# An antibody Fv against Thioredoxin H-type 1-like

The starting design is an antibody Fv that sits with both variable domains against Thioredoxin H-type 1-like from Nelumbo nucifera. All structures and binding outcomes here are computed predictions, and none comes from an experiment.

Target: MQFSLQMGHVNSCSSEKYWNQYVKGSQKPVLVYFYLSYSGRSEQFYTDVADLARKHPNVNFFKVDVELLKSIAKAYDVNGTACVLLMPNENKELVVRGKFSKMDKEELEKFLKSHL

Starting design: VH: QVQLQQPGSELVRPGASVKLSCKASGYDIDEYDVHWVKQRPGQGLEWIGNIEPEDGETNYNEKFKRKATLTVDTSSNTAYMELSSLTSEDSAVYFCTVSLGEYWGQGTSVTVSS VL: DVVMTQTPLSLPVSLGDQASISCRSSQSIVNIFGDIMLHWYLQKPGQSPKLLIYKVSNRNSGVPDRFSGSGSGTDFTLKISRVEAEDLGVYFCSQSLRLPSTFGGGTKLEIK

Predicted complex (target, then binder):
Amino acid sequence: MQFSLQMGHVNSCSSEKYWNQYVKGSQKPVLVYFYLSYSGRSEQFYTDVADLARKHPNVNFFKVDVELLKSIAKAYDVNGTACVLLMPNENKELVVRGKFSKMDKEELEKFLKSHL
Amino acid sequence: QVQLQQPGSELVRPGASVKLSCKASGYDIDEYDVHWVKQRPGQGLEWIGNIEPEDGETNYNEKFKRKATLTVDTSSNTAYMELSSLTSEDSAVYFCTVSLGEYWGQGTSVTVSS
Amino acid sequence: DVVMTQTPLSLPVSLGDQASISCRSSQSIVNIFGDIMLHWYLQKPGQSPKLLIYKVSNRNSGVPDRFSGSGSGTDFTLKISRVEAEDLGVYFCSQSLRLPSTFGGGTKLEIK
């Protein structure tokens, strides 16, 4: 498996190994899109998240299938479609800055900008 | 622990209706779409439809669109399927299932007896 | 409708054998996320179906690693590396991308 990180894209996170290396290893703000693969609402909102990834290359965007990576979703108290913003703290460790569960692109962008 | 509880059997008359229940425990029923599946003896599995509990939106297999009506009652944590105008072809086991089939009810055996 | 074609219909085996079951979809079943919405279930007599593998190759919780799924495009395979008595029953593939969701006709795994 070839691990790569693409700026301006929503990167797929499909394993705990990838999560630990690229998500938790990020030195930039991280937005994680948790999705349900069978949900039309998750599909519709994904196009908005992908657009925001293109607009904000200073943020690393990832998508996580909630059912594939249940332990990670549970660790962030995510049961369905949601975004989690992680940012480095004073010790350069990524910590949760906020969670966003509204399916509204403009509100998500306001949320993102308010913490950047 | 997630469970879906269905009554074991229903005996009904031709032409009548029956309302089958699928009670969720261990999770809130509005967390997953609820799907219904029919299985006749010696036949495979047929998808009837689903219901999105948050807004009540339904999708039906065209074969069942005039046969089945799906509803959900979030206050009782229960999904329902009503089957109308019953015939012998409706005699089958009916399952509810969620989360891509990670959880299934035990199935309700419906017997339409003339 | 997407037609799911399973082969074989019956698969007689001895315990300890490798088993292989094929499933073909009549059209692409890839969603916007790039997930292939192909799943495998086992149904034992008198029981509900149980999810074995979702999205081609992901084992459901509690499914032994002797079960594996593979495939691409429209051709998919379920393999059991060493059949045990508890593996006997009817296997179904299904797709959940296009409504109506559809199932393969089933493969009965049984003792020779």
């Amino acid at each position: 498996m070839q691990f790569s990180l693409q700026m301006g894209h929503v990167n797929s996170c499909s394993s705990e190994k990838y999560w630990n290396q690229y998500v938790k290893g990020s030195q930039k703000p991280v937005l994680v899109y948790f999705y349900l693969s069978y949900s039309g609402r998750s599909e519709q909102f994904y196009t908005d998240v992908a657009d925001l990834a293109r607009k904000h290359p200073n943020v690393n965007f990832f998508k996580v299938d909630v059912e594939l990576l249940k332990s990670i979703a549970k660790a962030y108290d995510v049961n369905g479609t949601a975004c989690v913003l992680l940012m480095p703290n004073e010790n350069k460790e990524l910590v949760v800055r906020g969670k966003f569960s509204k399916m509204d692109k403009e509100e998500l962008e306001k949320f993102l900008k308010s913490h950047l | 622990q997630v469970q879906l509880q269905q009554p074991g059997s229903e005996l009904v008359r031709p032409g009548a209706s029956v309302k089958l229940s699928c009670k969720a425990s261990g999770y809130d029923i509005d967390e997953y779409d609820v799907h219904w599946v029919k299985q006749r003896p010696g036949q495979g599995l047929e998808w009837i439809g689903n219901i999105e509990p948050e807004d009540g939106e339904t999708n039906y297999n065209e074969k069942f669109k005039r046969k089945a009506t799906l509803t959900v009652d979030t206050s009782s944590n229960t999904a329902y399927m009503e089957l109308s105008s019953l015939t012998s072809e409706d005699s089958a086991v009916y399952f509810c299932t969620v989360s891509l089939g990670e959880y299934w009810g035990q199935g309700t055996s419906v017997t339409v007896s003339s | 409708d997407v037609v799911m074609t399973q082969t074989p219909l019956s698969l007689p085996v001895s315990l300890g054998d490798q088993a292989s079951i094929s499933c073909r979809s009549s059209q692409s079943i890839v969603n916007i996320f790039g997930d292939i919405m192909l799943h495998w279930y086992l149904q034992k007599p008198g029981q509900s179906p149980k999810l074995l593998i979702y999205k081609v190759s992901n084992r459901n919780s509690g499914v032994p690693d002797r079960f594996s799924g593979s495939g691409s495009g429209t051709d998919f395979t379920l393999k059991i590396s060493r059949v045990e008595a508890e593996d006997l029953g009817v296997y179904f593939c299904s797709q959940s991308l296009r409504l109506p969701s559809t199932f393969g006709g089933g493969t009965k795994l049984e003792i020779k």

Numbering is sequential along each chain, and binder residues are marked VH or VL.

VH Glu54 and Asp55 form salt bridges with target Arg41, as VH Glu102 does with target Lys70. VH Ser99 hydrogen-bonds to target Glu67, and VH Leu100 rests on target Tyr38. VL Ile32 and Phe33 lie against the target helix bearing Glu43 and Tyr46, while VL Lys55 pairs with target Asp65.

## The heavy-chain loops and CDR-L1

What happens when VH p.Ile29Arg in CDR-H1 joins VH p.Ser99Thr and p.Leu100Ile in CDR-H3?

Result: a large predicted gain, and all three edits carry forward. VH Ile29 has no steady partner, whereas arginine forms a salt bridge with target Glu67. VH position 99 trades its hydrogen bond for packing against target Tyr38, which VH Ile100 only grazes. VH Asp30 also gains a backbone hydrogen bond with target Asn79. This variant alone cannot apportion the credit.

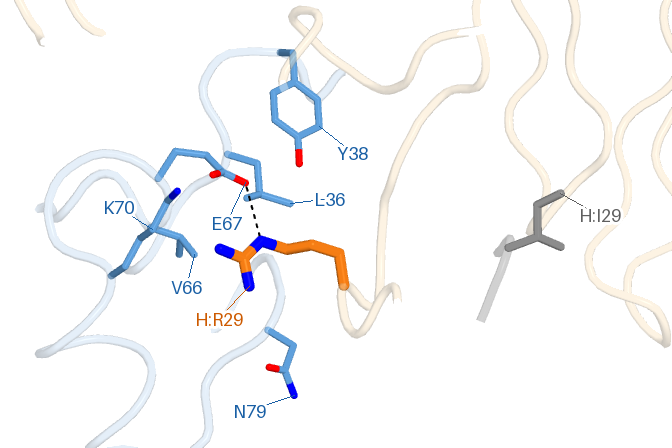
VH p.Ile29Arg, with the old binder laid onto the new pose, the old side chain gray, the new orange, and target residues including Glu67 and Asn79 blue. Only one of the repeated predictions is pictured each time, with dashes for its possible hydrogen bonds; only those that persist from model to model count as bonds in the text.

Does VL p.Ile32Leu, in CDR-L1, make a difference?

Result: it ranks about level with the best design so far and is not kept. Leucine stays against target Glu43 and adds a backbone hydrogen bond to it, but leaves target Tyr46. These changes may offset each other.

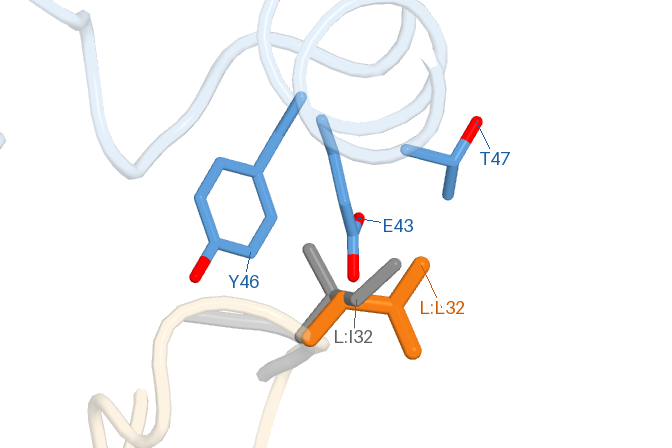
VL p.Ile32Leu beside target Glu43, Tyr46 and Thr47.

What about VL p.Met37Gln, in the same loop?

Result: the modelled interaction gets weaker, so methionine stays. Methionine lies against target Ser37, which glutamine hardly reaches. A polar amide probably costs more to bury when it finds no hydrogen bond.

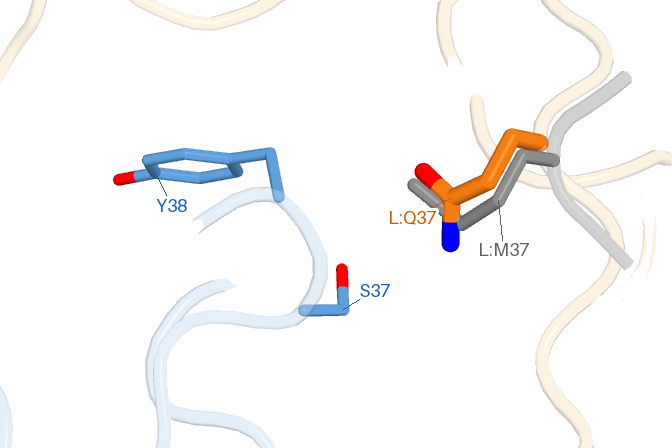
VL p.Met37Gln near target Ser37 and Tyr38.

How does VH p.Ile100Leu, restoring the starting residue, fare?

Result: it is a better predicted binder and becomes the best design so far. Leucine recovers the packing against target Tyr38, apparently because branching farther from the backbone suits that ring. The earlier gain thus seems to come despite the isoleucine.

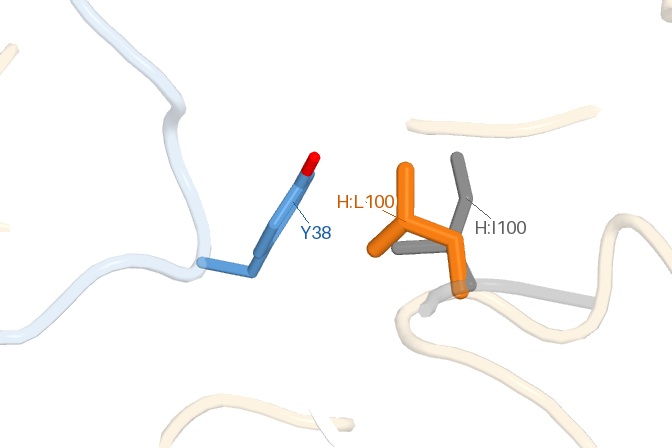
VH p.Ile100Leu beside target Tyr38.

What if VL p.Ile32Gly removes a side chain altogether?

Result: predicted binding is about unchanged, and isoleucine stays. Packing against target Glu43 and Tyr46 gives way to a backbone hydrogen bond with Glu43, suggesting that this side chain is dispensable.

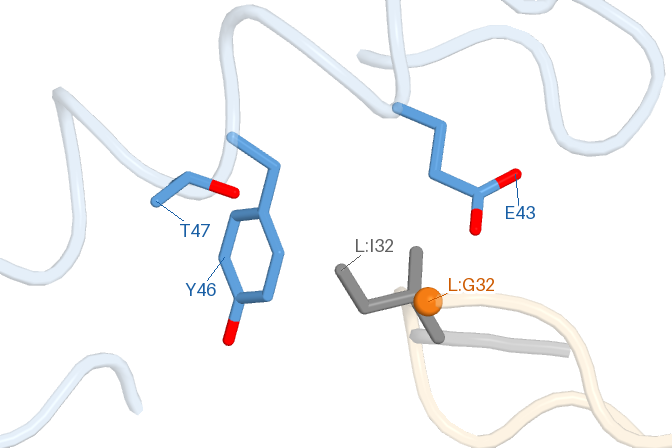
VL p.Ile32Gly with target Glu43, Tyr46 and Thr47.

## Around the target's tyrosines

Where does VH p.Tyr27Leu, in CDR-H1, leave the design?

Result: it ranks far better, and the edit is kept. Tyrosine only brushes target Tyr38 and leucine has no lasting contact, so direct contacts do not explain this. Elsewhere, VH Glu102 gains a salt bridge to target Lys70 and VL Asn58 meets target Leu68, while VH Glu54 loses its bridge to target Arg41. The smaller residue may let the Fv settle differently.

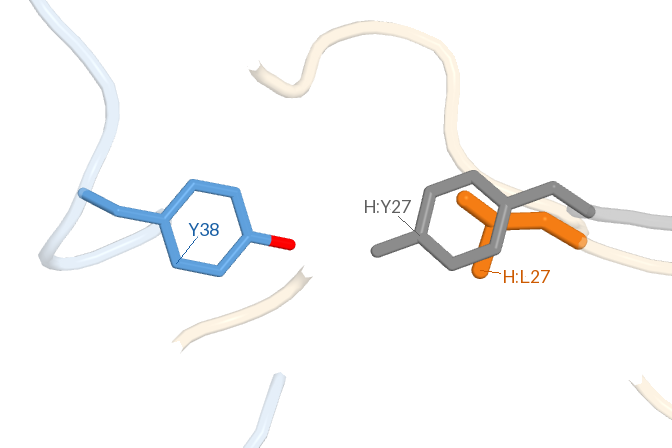
VH p.Tyr27Leu near target Tyr38.

How does the interface respond to VL p.Phe33Trp in CDR-L1?

Result: with a large predicted loss, so phenylalanine stays. It nestles among target Tyr35, Ser42, Glu43, Tyr46 and Lys63. Tryptophan keeps these and adds Ser37, but VH Asp30 and Glu31 lose contacts with target Asn79, Arg41 and Thr81. The bigger ring perhaps shifts the whole binder.

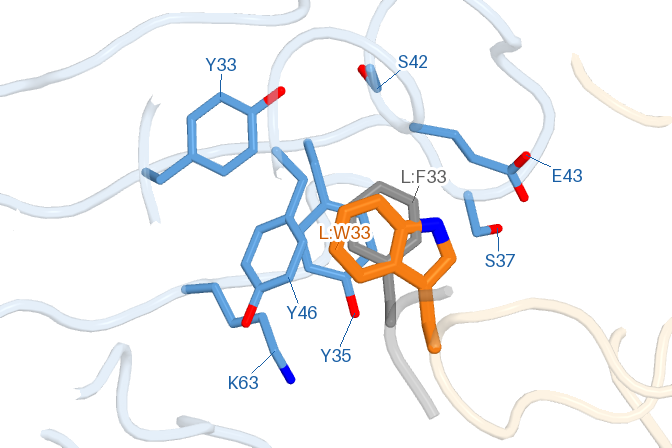
VL p.Phe33Trp among target Tyr35, Ser37, Glu43, Tyr46 and Lys63.

## Around target Glu67 and Lys70

What follows from VH p.Arg29Phe in CDR-H1?

Result: the variant is a far poorer predicted binder and is dropped. The salt bridge with target Glu67 disappears, phenylalanine finds no stable partner, and VH Asp30 lets go of target Asn79. Arginine probably both pairs with the acid and holds its loop in place.

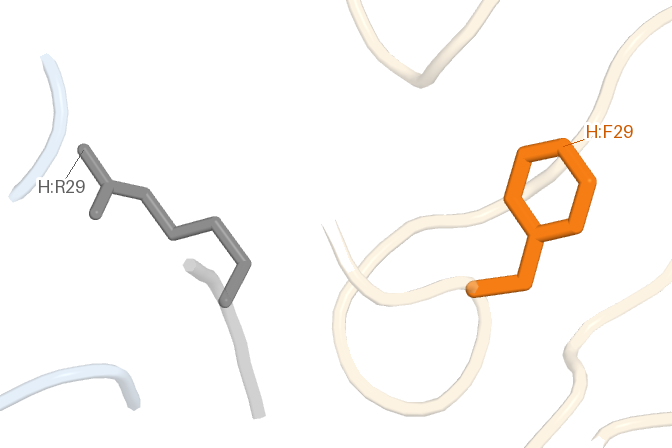
VH p.Arg29Phe, with the old binder laid onto the new pose and no target residue close enough to draw.

And VH p.Glu102Asp, in CDR-H3?

Result: the modelled interaction gets much weaker, so glutamate remains. Both acids sit near the like charge of target Glu67, but only glutamate bridges to target Lys70. One carbon shorter, aspartate seems to keep the repulsion without the attraction.

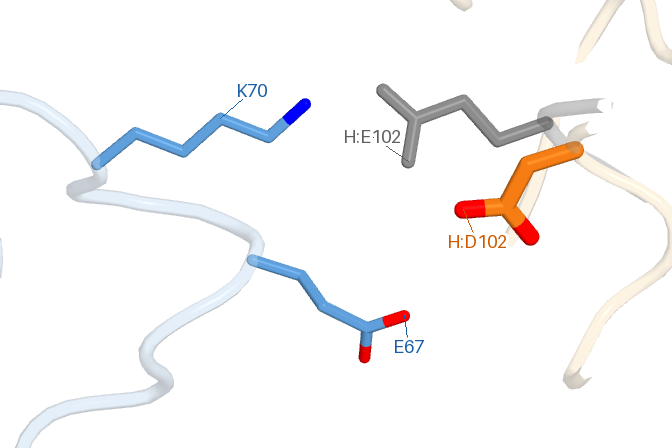
VH p.Glu102Asp with target Glu67 and Lys70.

## The light-chain surface and target Arg41

What does VL p.Phe33Ile do?

Result: there is little predicted change, and the edit is not adopted. Isoleucine loses target Ser42 but still touches Tyr35, Glu43, Tyr46 and Lys63, adding a backbone hydrogen bond to the last. A hydrophobic side chain apparently serves here without being aromatic.

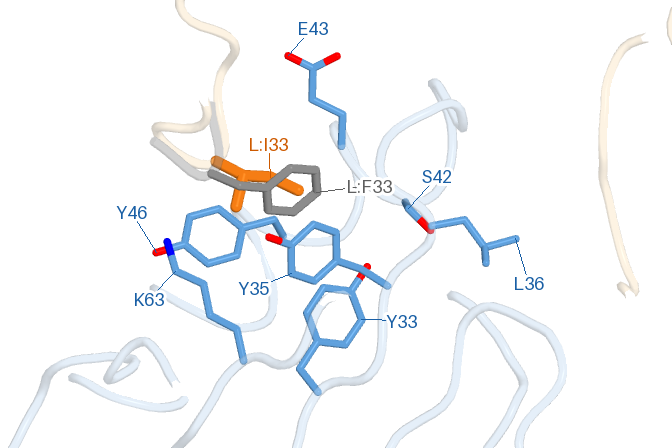
VL p.Phe33Ile among target Tyr35, Glu43, Tyr46 and Lys63.

How do VH p.Leu100Ile, VL p.Asn31Ser and VL p.Phe33Ser fare together?

Result: they rank far worse, and none is kept. VH position 100 loses target Tyr38. VL position 31, previously just brushing target Ser37, hydrogen-bonds to target Glu43. So does VL Ser33, which gives up packing against target Tyr35, Ser42 and Glu43. The bridge to target Lys70 also goes. The new hydrogen bonds seem not to repay these losses, though neither serine is tested alone.

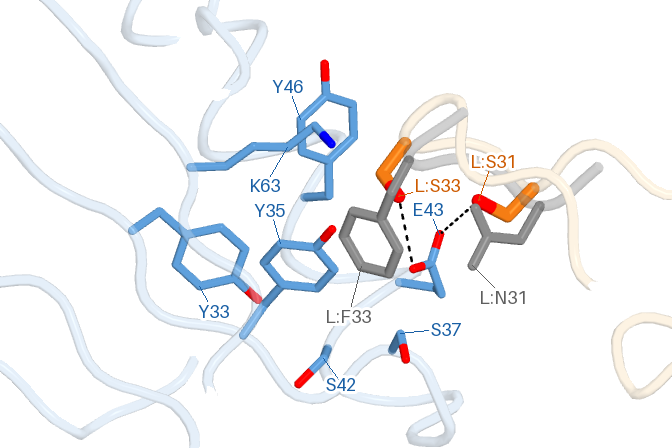
VL p.Phe33Ser and p.Asn31Ser with target Tyr35, Ser37, Glu43, Tyr46 and Lys63.

What of VH p.Glu31Ser in CDR-H1, combined with VL p.Tyr54Trp in the framework and VL p.Lys55Arg in CDR-L2?

Result: the predicted loss is large, and all three are discarded. VH Glu31 bridges to target Arg41 and hydrogen-bonds to target Ser39 and Thr81, whereas serine merely skims Leu36 and Arg41. VL position 54 swaps a hydrogen bond to the backbone of target Glu67 for packing against Glu67 and Leu68. VL Arg55 preserves the bridge to target Asp65. Losing the glutamate's network is a plausible cause, but it is not isolated.

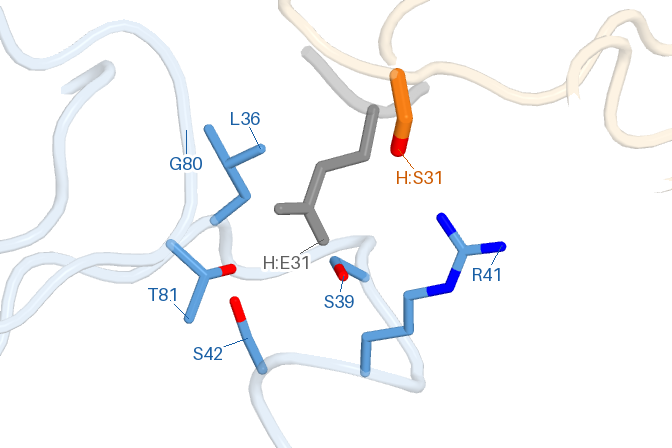
VH p.Glu31Ser with target Leu36, Ser39, Arg41 and Thr81.

How does VL p.Phe33Gln compare with the best design so far?

Result: it is a much poorer predicted binder and is set aside. Glutamine still touches target Tyr35 and Tyr46 and gains a backbone hydrogen bond to Lys63, but packing against Ser42, Glu43 and Lys63 is gone. Its polar tip probably suits this patch less than phenylalanine or isoleucine does.

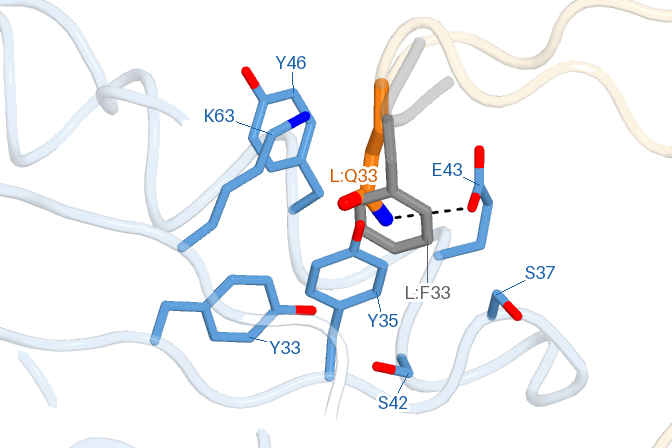
VL p.Phe33Gln among target Tyr35, Ser42, Glu43, Tyr46 and Lys63.

What happens when VL p.Ile32Arg puts a charge in CDR-L1?

Result: the variant ranks worse, and isoleucine stays. Arginine lies against target Glu43 and Thr47, leaving Tyr46, and makes a backbone hydrogen bond to Glu43 but no salt bridge. Since leucine and glycine also leave Tyr46 without penalty, an unpaired charge or extra bulk is the likelier cost.

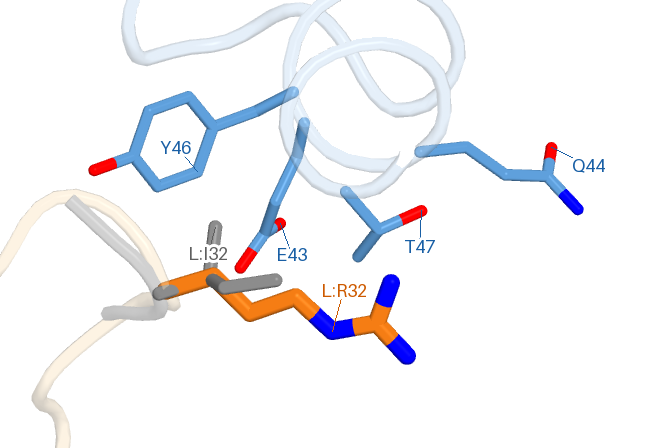
VL p.Ile32Arg beside target Glu43, Gln44, Tyr46 and Thr47.

## The whole interface

The best design overall carries VH p.Tyr27Leu, p.Ile29Arg and p.Ser99Thr, with VL unchanged. It ranks far better than the start, and its interface is predicted with confidence.

Final design: VH: QVQLQQPGSELVRPGASVKLSCKASGLDRDEYDVHWVKQRPGQGLEWIGNIEPEDGETNYNEKFKRKATLTVDTSSNTAYMELSSLTSEDSAVYFCTVTLGEYWGQGTSVTVSS VL: DVVMTQTPLSLPVSLGDQASISCRSSQSIVNIFGDIMLHWYLQKPGQSPKLLIYKVSNRNSGVPDRFSGSGSGTDFTLKISRVEAEDLGVYFCSQSLRLPSTFGGGTKLEIK

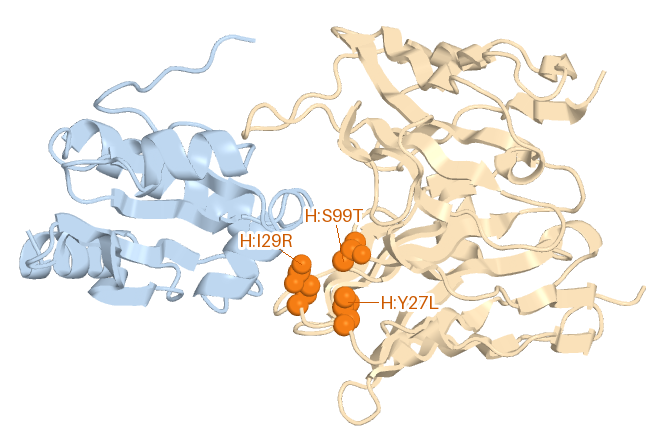
The final complex, with the target pale blue, the binder pale orange and side chains that differ from the start as orange spheres.

What does this target want from a binder? The predictions favor long, charged side chains that reach their partners: VH Arg29 for target Glu67, VH Glu102 for target Lys70 and, less certainly, VH Glu31 for target Arg41. They favor hydrophobic packing from VH Leu100 on target Tyr38, VL Met37 on target Ser37, and phenylalanine or isoleucine at VL position 33 against target Tyr35 and Tyr46. Leucine is preferred to tyrosine at VH position 27, probably for indirect reasons.

They disfavor phenylalanine at VH position 29, isoleucine at VH position 100, a shorter acid at VH position 102, tryptophan or polar residues at VL position 33, and glutamine at VL position 37. VL position 32 tolerates leucine or glycine, but arginine there is predicted to weaken binding.